The target was deoxyuridine 5'-triphosphate nucleotidohydrolase from Bilateria.

Target sequence: MPCSEAALQPSPSKRQKGSAVGEPSARLRFTKLSKNACTPSKGSARAAGYDLYSAYDYVIPPMEKAVVKTDIQIALPAGCYGRVAPRSGLAAKHFIDVGAGVIDEDYRGNVGVVLFNFGKETFEVKKGDRIAQLICERIFYPELEEVQALDDTERGEGGFGSTGKN

Starting minibinder sequence: ETAEERAARIFRRLRDGGQMLYDDETGRIYQLRRAEYDAATNRVTLTFEDADGRRRVVTFPDLDQ

Predicted complex (target, then binder):
């Protein structure tokens, strides 16, 4: 065992063998469902996610909502969900918020953005507008376990947090 | 572009995206039925209807120009 090159195994050659299996967790793949779709983009080098664009026009009156279609499909990296998050300018200037912003890892539908208008004026979305950002967030998928009691997690306060028989 | 042509364009663009209004308290969903444009005031009026024929009307300035 003179060296550990065995640990430096498979990499570029797997891509060249006609079965180019890359690591899906390294990429956010997408397709366009129509010519109205815009390629997701990063707004800056430090952006947390990719900007999402509206594929159509929408009108959102005060205290109403719209489901804004992007006309893209995505494949999230393994172990991630997609968070649809507000872009800062919309909330600060127009009282627009993003609702219900979880995209499950296996979702293959048209990516939709729920926008709420908490402002006092009707807000228009135009085709091609940047309406949200998509952030890929790594999560655990734990099994659910019901127990009769939980252990004390705060030792100092946990001395008091336990059910005492005294 | 006439007022009628502008209204038709606005209607088509909203309809293509599936524009609806929602009423969370009743669960009603309102579909876009008509768009009108008033050139004198530069305002758009949209008429929505639910399955029972109830109407919601929204008017706003046209910011396209």
């Amino acid at each position: 065992m003179p060296c550990s090159e065995a640990a430096l195994q498979p990499s570029p050659s797997k891509r060249q063998k006609g079965s180019a299996v890359g690591e899906p967790s390294a990429r956010l793949r997408f397709t366009k469902l129509s010519k109205n779709a815009c390629t997701p983009s990063k707004g800056s080098a430090r952006a947390a996610g990719y900007d999402l664009y509206s594929a159509y026009d929408y009108v959102i009156p005060p205290m109403e909502k719209a489901v804004v279609k992007t006309d893209i499909q995505i494949a999230l990296p393994a172990g991630c969900y997609g968070r649809v998050a507000p872009r800062s300018g919309l909330a600060a200037k127009h009282f627009i918020d993003v609702g219900a912003g979880v995209i499950d890892e296996d979702y293959r539908g048209n990516v939709g953005v729920v926008l709420f208008n908490f402002g006092k004026e009707t807000f228009e979305v135009k085709k091609g507008d940047r309406i949200a950002q998509l952030i890929c967030e790594r999560i655990f998928y734990p099994e659910l376990e019901e127990v009769q009691a939980l252990d004390d997690t705060e030792r100092g306060e946990g001395g008091f947090g336990s059910t005492g028989k005294n | 572009e006439t007022a009628e042509e502008r209204a038709a364009r606005i209607f088509r663009r909203l309809r293509d995206g599936g524009q609806m209004l929602y009423d969370d308290e009743t669960g009603r969903i309102y579909q876009l039925r008509r768009a009108e444009y008033d050139a004198a005031t530069n305002r758009v009026t949209l008429t929505f209807e639910d399955a029972d024929g109830r109407r919601r009307v929204v008017t706003f300035p046209d910011l396209d120009q």

All structures and outcomes described here came from computational prediction, and none was measured.

The first round combined Y22W and R56E, and the variant was predicted to behave as a severely compromised binder. In the starting design, Y22 on the binder's first strand lay against target K65, while R56 on its fourth strand formed a salt bridge with target E64. The variant could not be placed reliably. A glutamate facing E64 would turn attraction into repulsion, although the bulkier tryptophan may also have contributed.

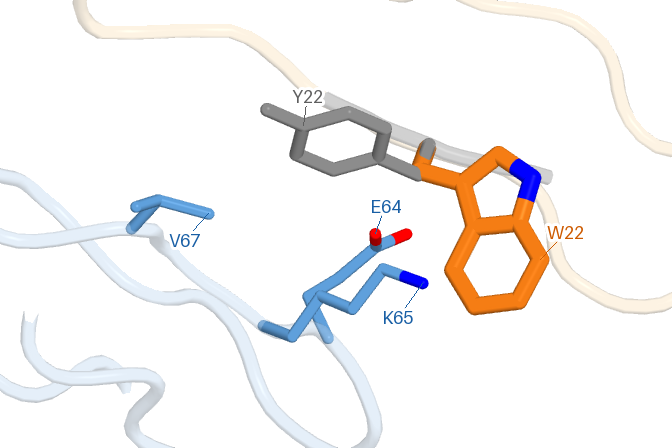
Y22W overlaid on the earlier pose near target E64, K65 and V67, with the old side chain gray, the new one orange and target residues blue. Dashes in these pictures mark polar contacts in a single prediction; the text goes by what most predictions agree on, which may be fewer bonds.

The second round paired R13T with R56H, and the variant was predicted to bind far less strongly than the incumbent, still the starting design. R13, on the binder's first helix, had rested against target D57. Both replacements exchanged a long cation near an acidic target residue for a shorter, largely neutral side chain. No dependable pose emerged, and their effects could not be separated.

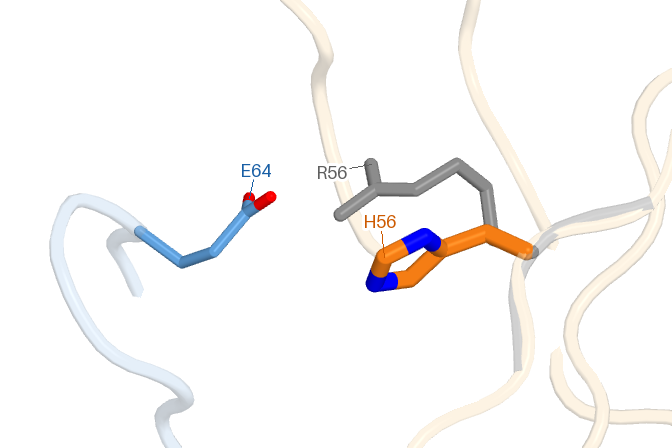
R56H overlaid on the earlier pose beside target E64.

With L21F, predicted affinity came out behind the incumbent's. L21, on the binder's first strand, had leaned on the ring of target P61. Phenylalanine kept the position hydrophobic, yet the placement of the binder became uncertain, suggesting that a rigid aromatic ring fitted there less well than leucine.

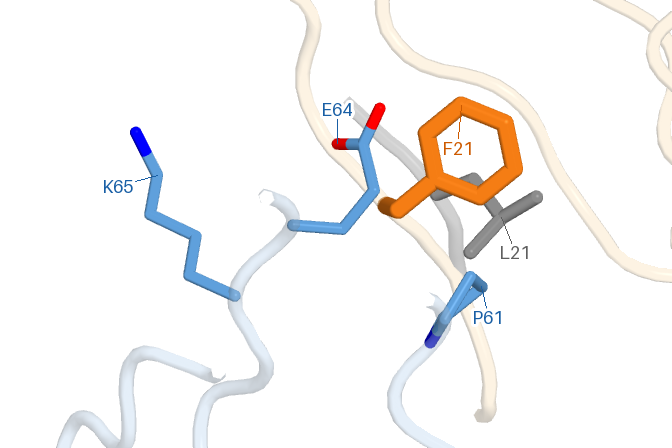
L21F with target P61, E64 and K65.

The variant carrying V58L and L63R behaved as an improved binder in the prediction and became the incumbent. On the binder's fourth strand, L58 kept the valine's contact with target P61. In the tail, L63 had only grazed target E124, whereas R63 hydrogen-bonded with it, backbone included, lay along target K126 and formed a salt bridge with target D129. These additions probably drove the gain, though neither replacement was tested alone.

Elsewhere, binder R13 gained a salt bridge to target D57, and binder D62 took over from D64 as the partner of target K126. Binder L14 and Y22 lost touch with target V59 and K65, respectively.

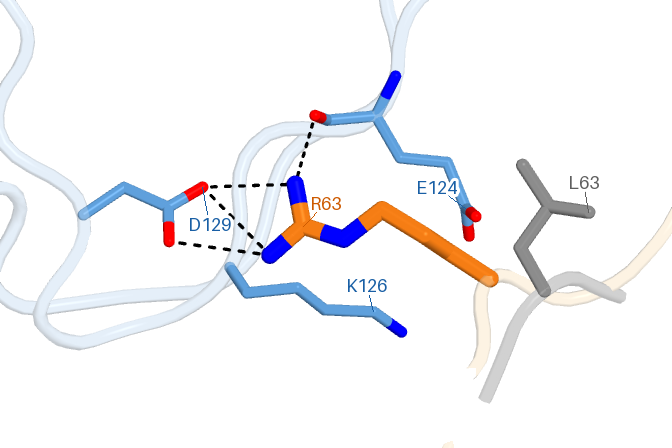
L63R with target E124, K126 and D129.

Next came L58F with F60L, and modelled binding was much weaker than the incumbent's. On the binder's fourth strand, L58 had met target P61, while F60 had covered target V59, T122 and E124. The exchange preserved overall composition but left no trustworthy pose, so the location of the bulk apparently mattered more than total hydrophobicity.

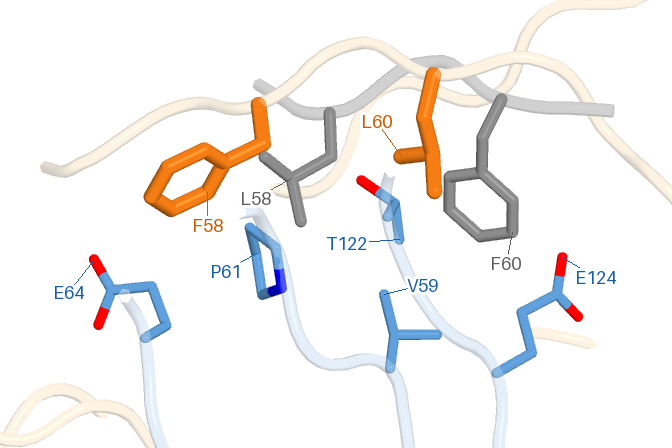
F60L and L58F with target V59, P61, E64, T122 and E124.

For Q19T with R63D, computed affinity fell far behind. Q19, in a binder loop, had rested on target V59 and hydrogen-bonded to its backbone, which the shorter threonine might not reach. Aspartate at binder position 63 put a negative charge where arginine had engaged target E124 and D129. Either change could explain why the model found no convincing arrangement.

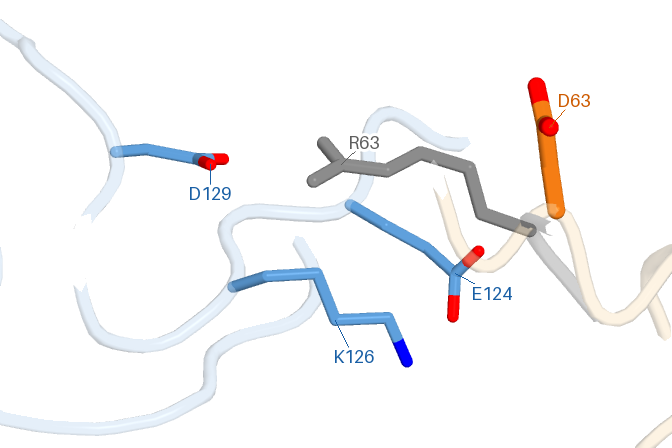
R63D overlaid on the earlier pose near target E124, K126 and D129.

The L14W and Q19L variant was modelled as a heavily compromised binder. L14, on the binder's first helix, had nestled against target D57 and Y58, where tryptophan would need considerably more room. Leucine at binder position 19 could offer a nonpolar surface to target V59, but no side-chain hydrogen bond to its backbone. With the pose unresolved, both explanations remained tentative.

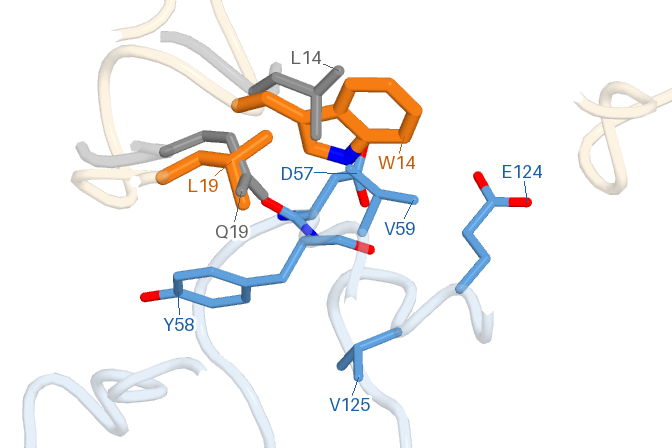
L14W and Q19L with target D57, Y58, V59, E124 and V125.

The following round tested D62Q alone. The variant was predicted to bind far more strongly and took over as the incumbent. In the binder's tail, D62 had formed a salt bridge with target K126 but also sat close to the like charge of target E124. Neutral Q62 gave up the bridge and merely brushed E124. Relieving the repulsion appeared to be worth more than keeping the ion pair.

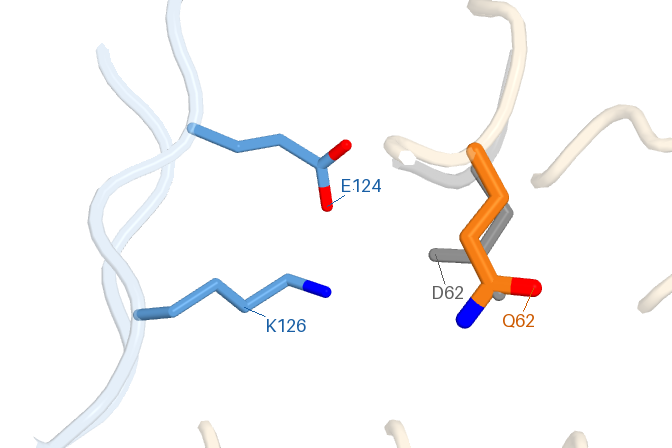
D62Q with target E124 and K126.

When Q62F was combined with R63H, predicted affinity came out well behind the new incumbent's. Binder Q62 had contributed little direct contact, but R63 had tied the tail to target E124, K126 and D129. Histidine lacks arginine's reach and dependable charge, which may explain the absence of a settled pose, although the neighboring phenylalanine could have shared responsibility.

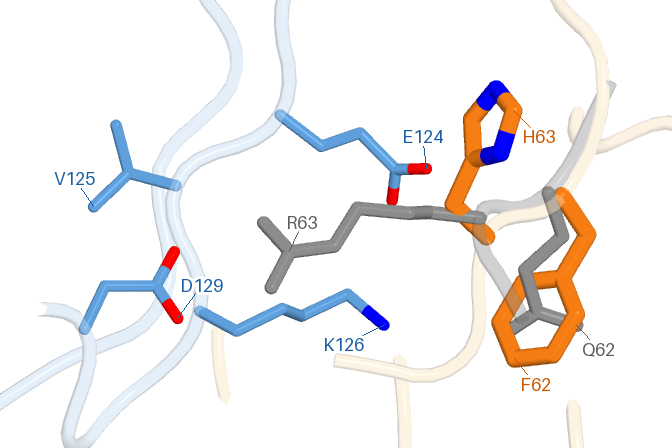
R63H and Q62F overlaid on the earlier pose near target E124, V125, K126 and D129.

Replacing two tail residues, R63L and Q65E, gave what was expected to be a much poorer binder. Back at position 63, leucine made only glancing contact with target E124, and the hydrogen bonds and the salt bridge to target D129 disappeared. Binder E65 skimmed target K126 just as Q65 had. The loss of arginine was therefore the likelier cause, though the added negative charge was not tested separately.

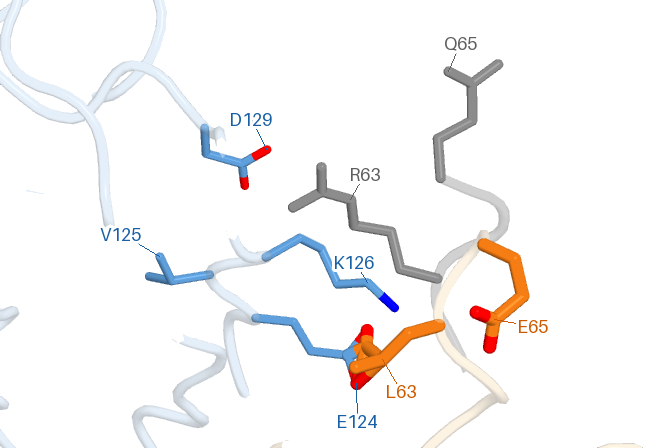
R63L and Q65E with target E124, V125, K126 and D129.

Q62E was assessed on its own, and the variant bound far less strongly than the incumbent in the model. Binder E62 restored both the salt bridge to target K126 and the unfavorable proximity to target E124. Glutamate and glutamine are nearly the same size, so this comparison pointed to charge. Both acids tried here had fared much worse than the neutral amide.

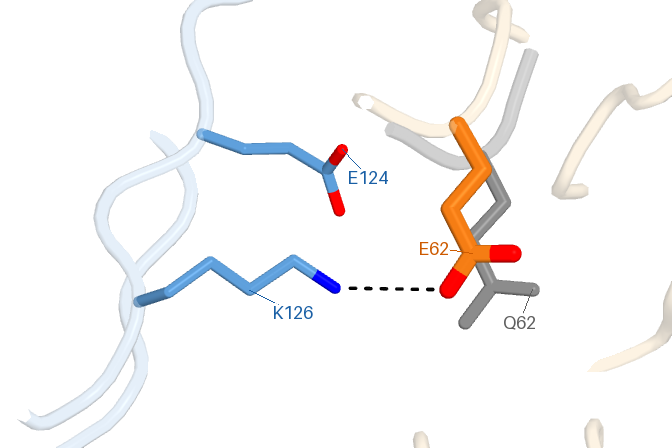
Q62E with target E124 and K126.

With D16V and G17Y, both on the binder's first helix, computed affinity dropped far below the incumbent's. D16 had lain against target Y56, and G17 had lightly touched target Y56, Y58 and K69. The variant had no well-defined placement. Tyrosine may have crowded a close approach that glycine allowed, while β-branched valine may have disturbed the helix.

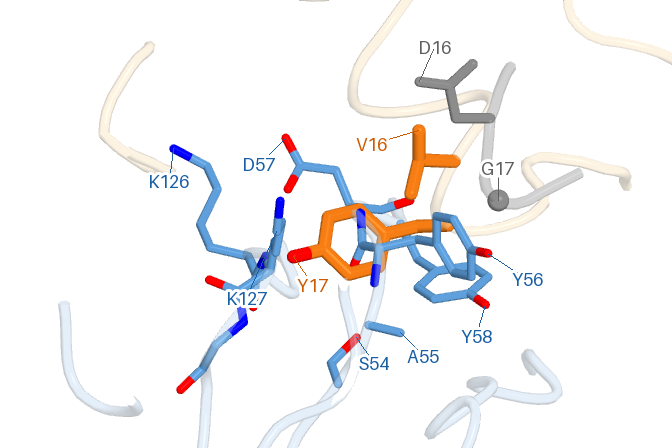
G17Y and D16V overlaid on the earlier pose near target S54 through Y58 and K126 through G128.

The Q19Y and L46M variant was predicted to be a badly compromised binder. Both positions had contacted target V59, Q19 from the binder's loop and L46 from its third strand, and the model could not position the variant with confidence. Tyrosine was unlikely to reproduce glutamine's hydrogen bond to the target backbone. Threonine, leucine and tyrosine at position 19 had now all accompanied large losses, though always alongside another replacement.

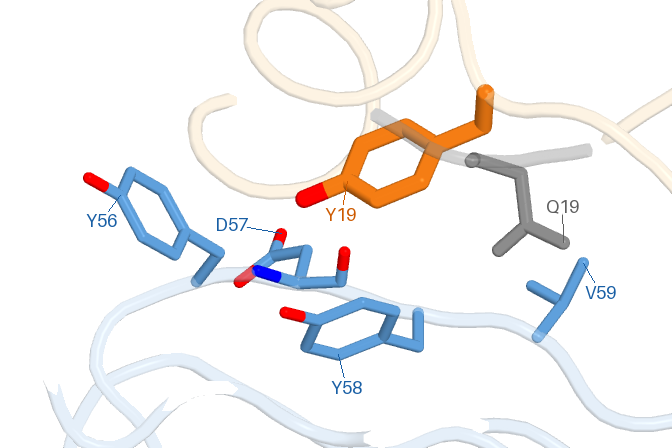
Q19Y overlaid on the earlier pose near target Y56, D57, Y58 and V59.

A further round joined D24A and A51E, both in binder loops. The variant was predicted to bind more strongly than the incumbent and replaced it. D24 had formed a salt bridge with target K65, whereas A24 made no lasting contact, and position 51 stayed clear of the target as either residue. The contacts did not explain the gain, but the bridge to K65 was evidently dispensable in this combination.

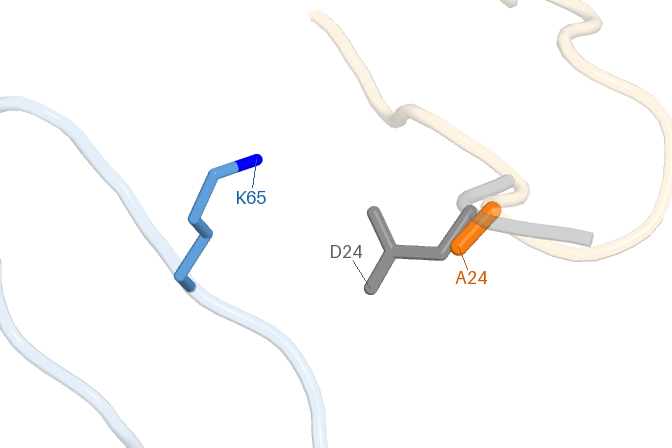
D24A with target K65.

For L21Y, modelled affinity came out behind the incumbent's. Binder Y21 still lay against target P61, but the salt bridge between binder R56 and target E64 was lost. Together with the earlier phenylalanine result, this suggested that an aromatic ring was too bulky here and could disturb neighboring interactions.

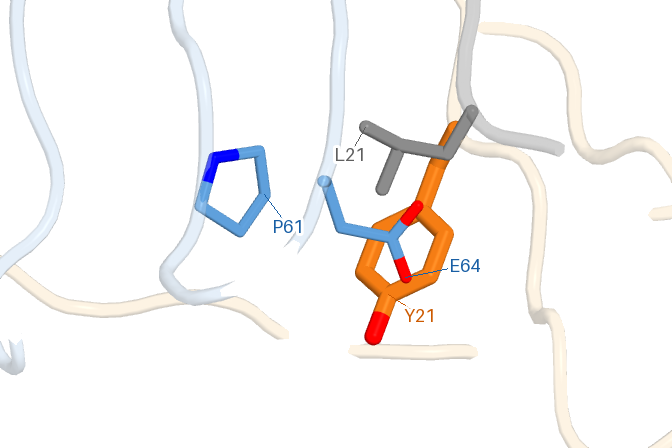
L21Y with target P61 and E64.

Variant D16H behaved as a weaker binder in the prediction. On the binder's first helix, histidine kept the contact that aspartate had made with target Y56, and binder R13 regained a salt bridge to target D57. Nothing in these contacts accounted for the decline, and an added ion pair did not ensure a better design.

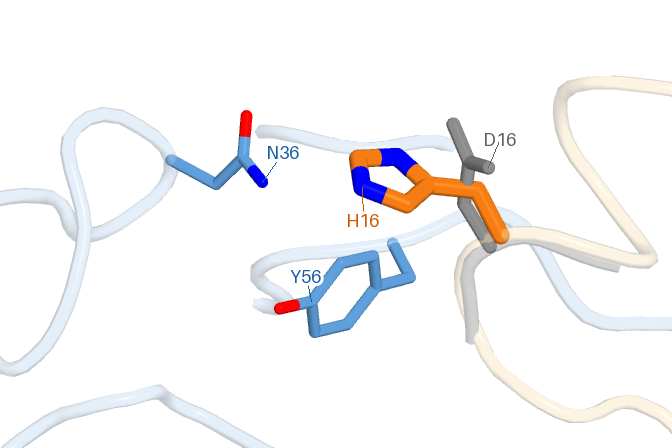
D16H with target N36 and Y56.

R56L was tested singly, and its predicted binding was far weaker than the incumbent's. Binder R56 had formed the salt bridge to target E64, while leucine made no persistent contact with the target. This isolated the importance of the arginine and agreed with the large losses seen when glutamate or histidine occupied the position in paired replacements.

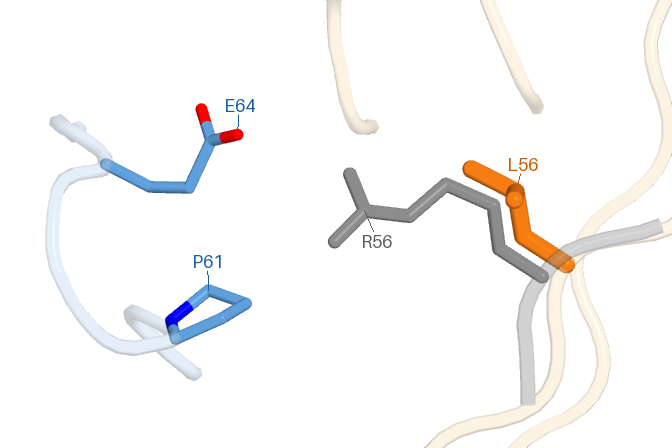
R56L with target P61 and E64.

The best design overall carried D24A, A51E, V58L, D62Q and L63R. It was predicted to bind far better than the starting design, with a confidently modelled interface.

Final minibinder sequence: ETAEERAARIFRRLRDGGQMLYDAETGRIYQLRRAEYDAATNRVTLTFEDEDGRRRVLTFPQRDQ

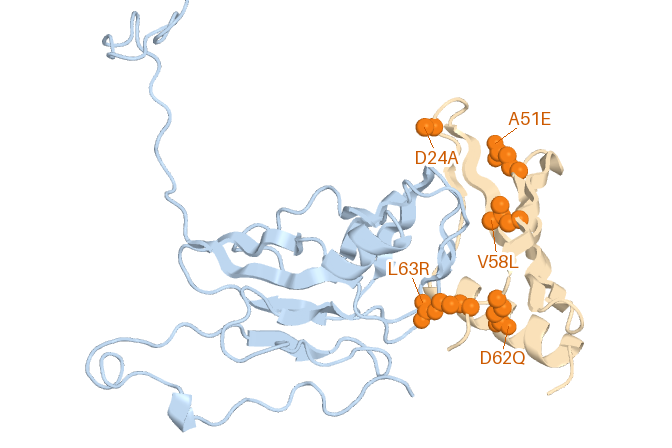
The whole final complex, with the target pale blue, the binder pale orange and side chains that differ from the start shown as orange spheres.

The predictions favored a closely fitted, mostly nonpolar center around target V59 and P61. Binder L21 and L58 met P61, while L46 and F60 met V59, with F60 extending to target T122 and E124. Binder Q19 supplied an amide for the backbone of V59. Along the binder's helix, R13, L14 and D16 covered target Y56 through Y58, with glycine retained at position 17. Support for several of these choices came only from paired replacements.

Around that center, the predictions favored long, positive side chains directed at the target's acids: binder R56 for target E64, and binder R63 for target E124 and D129. Binder position 62 did best with neutral glutamine, and salt bridges from binder positions 62 and 24 to target K126 and K65 were not needed. The predictions argued against an acid at binder position 62, aromatic rings at 21, histidine at 16, added bulk at 14 or 17, and giving up Q19, R56 or R63.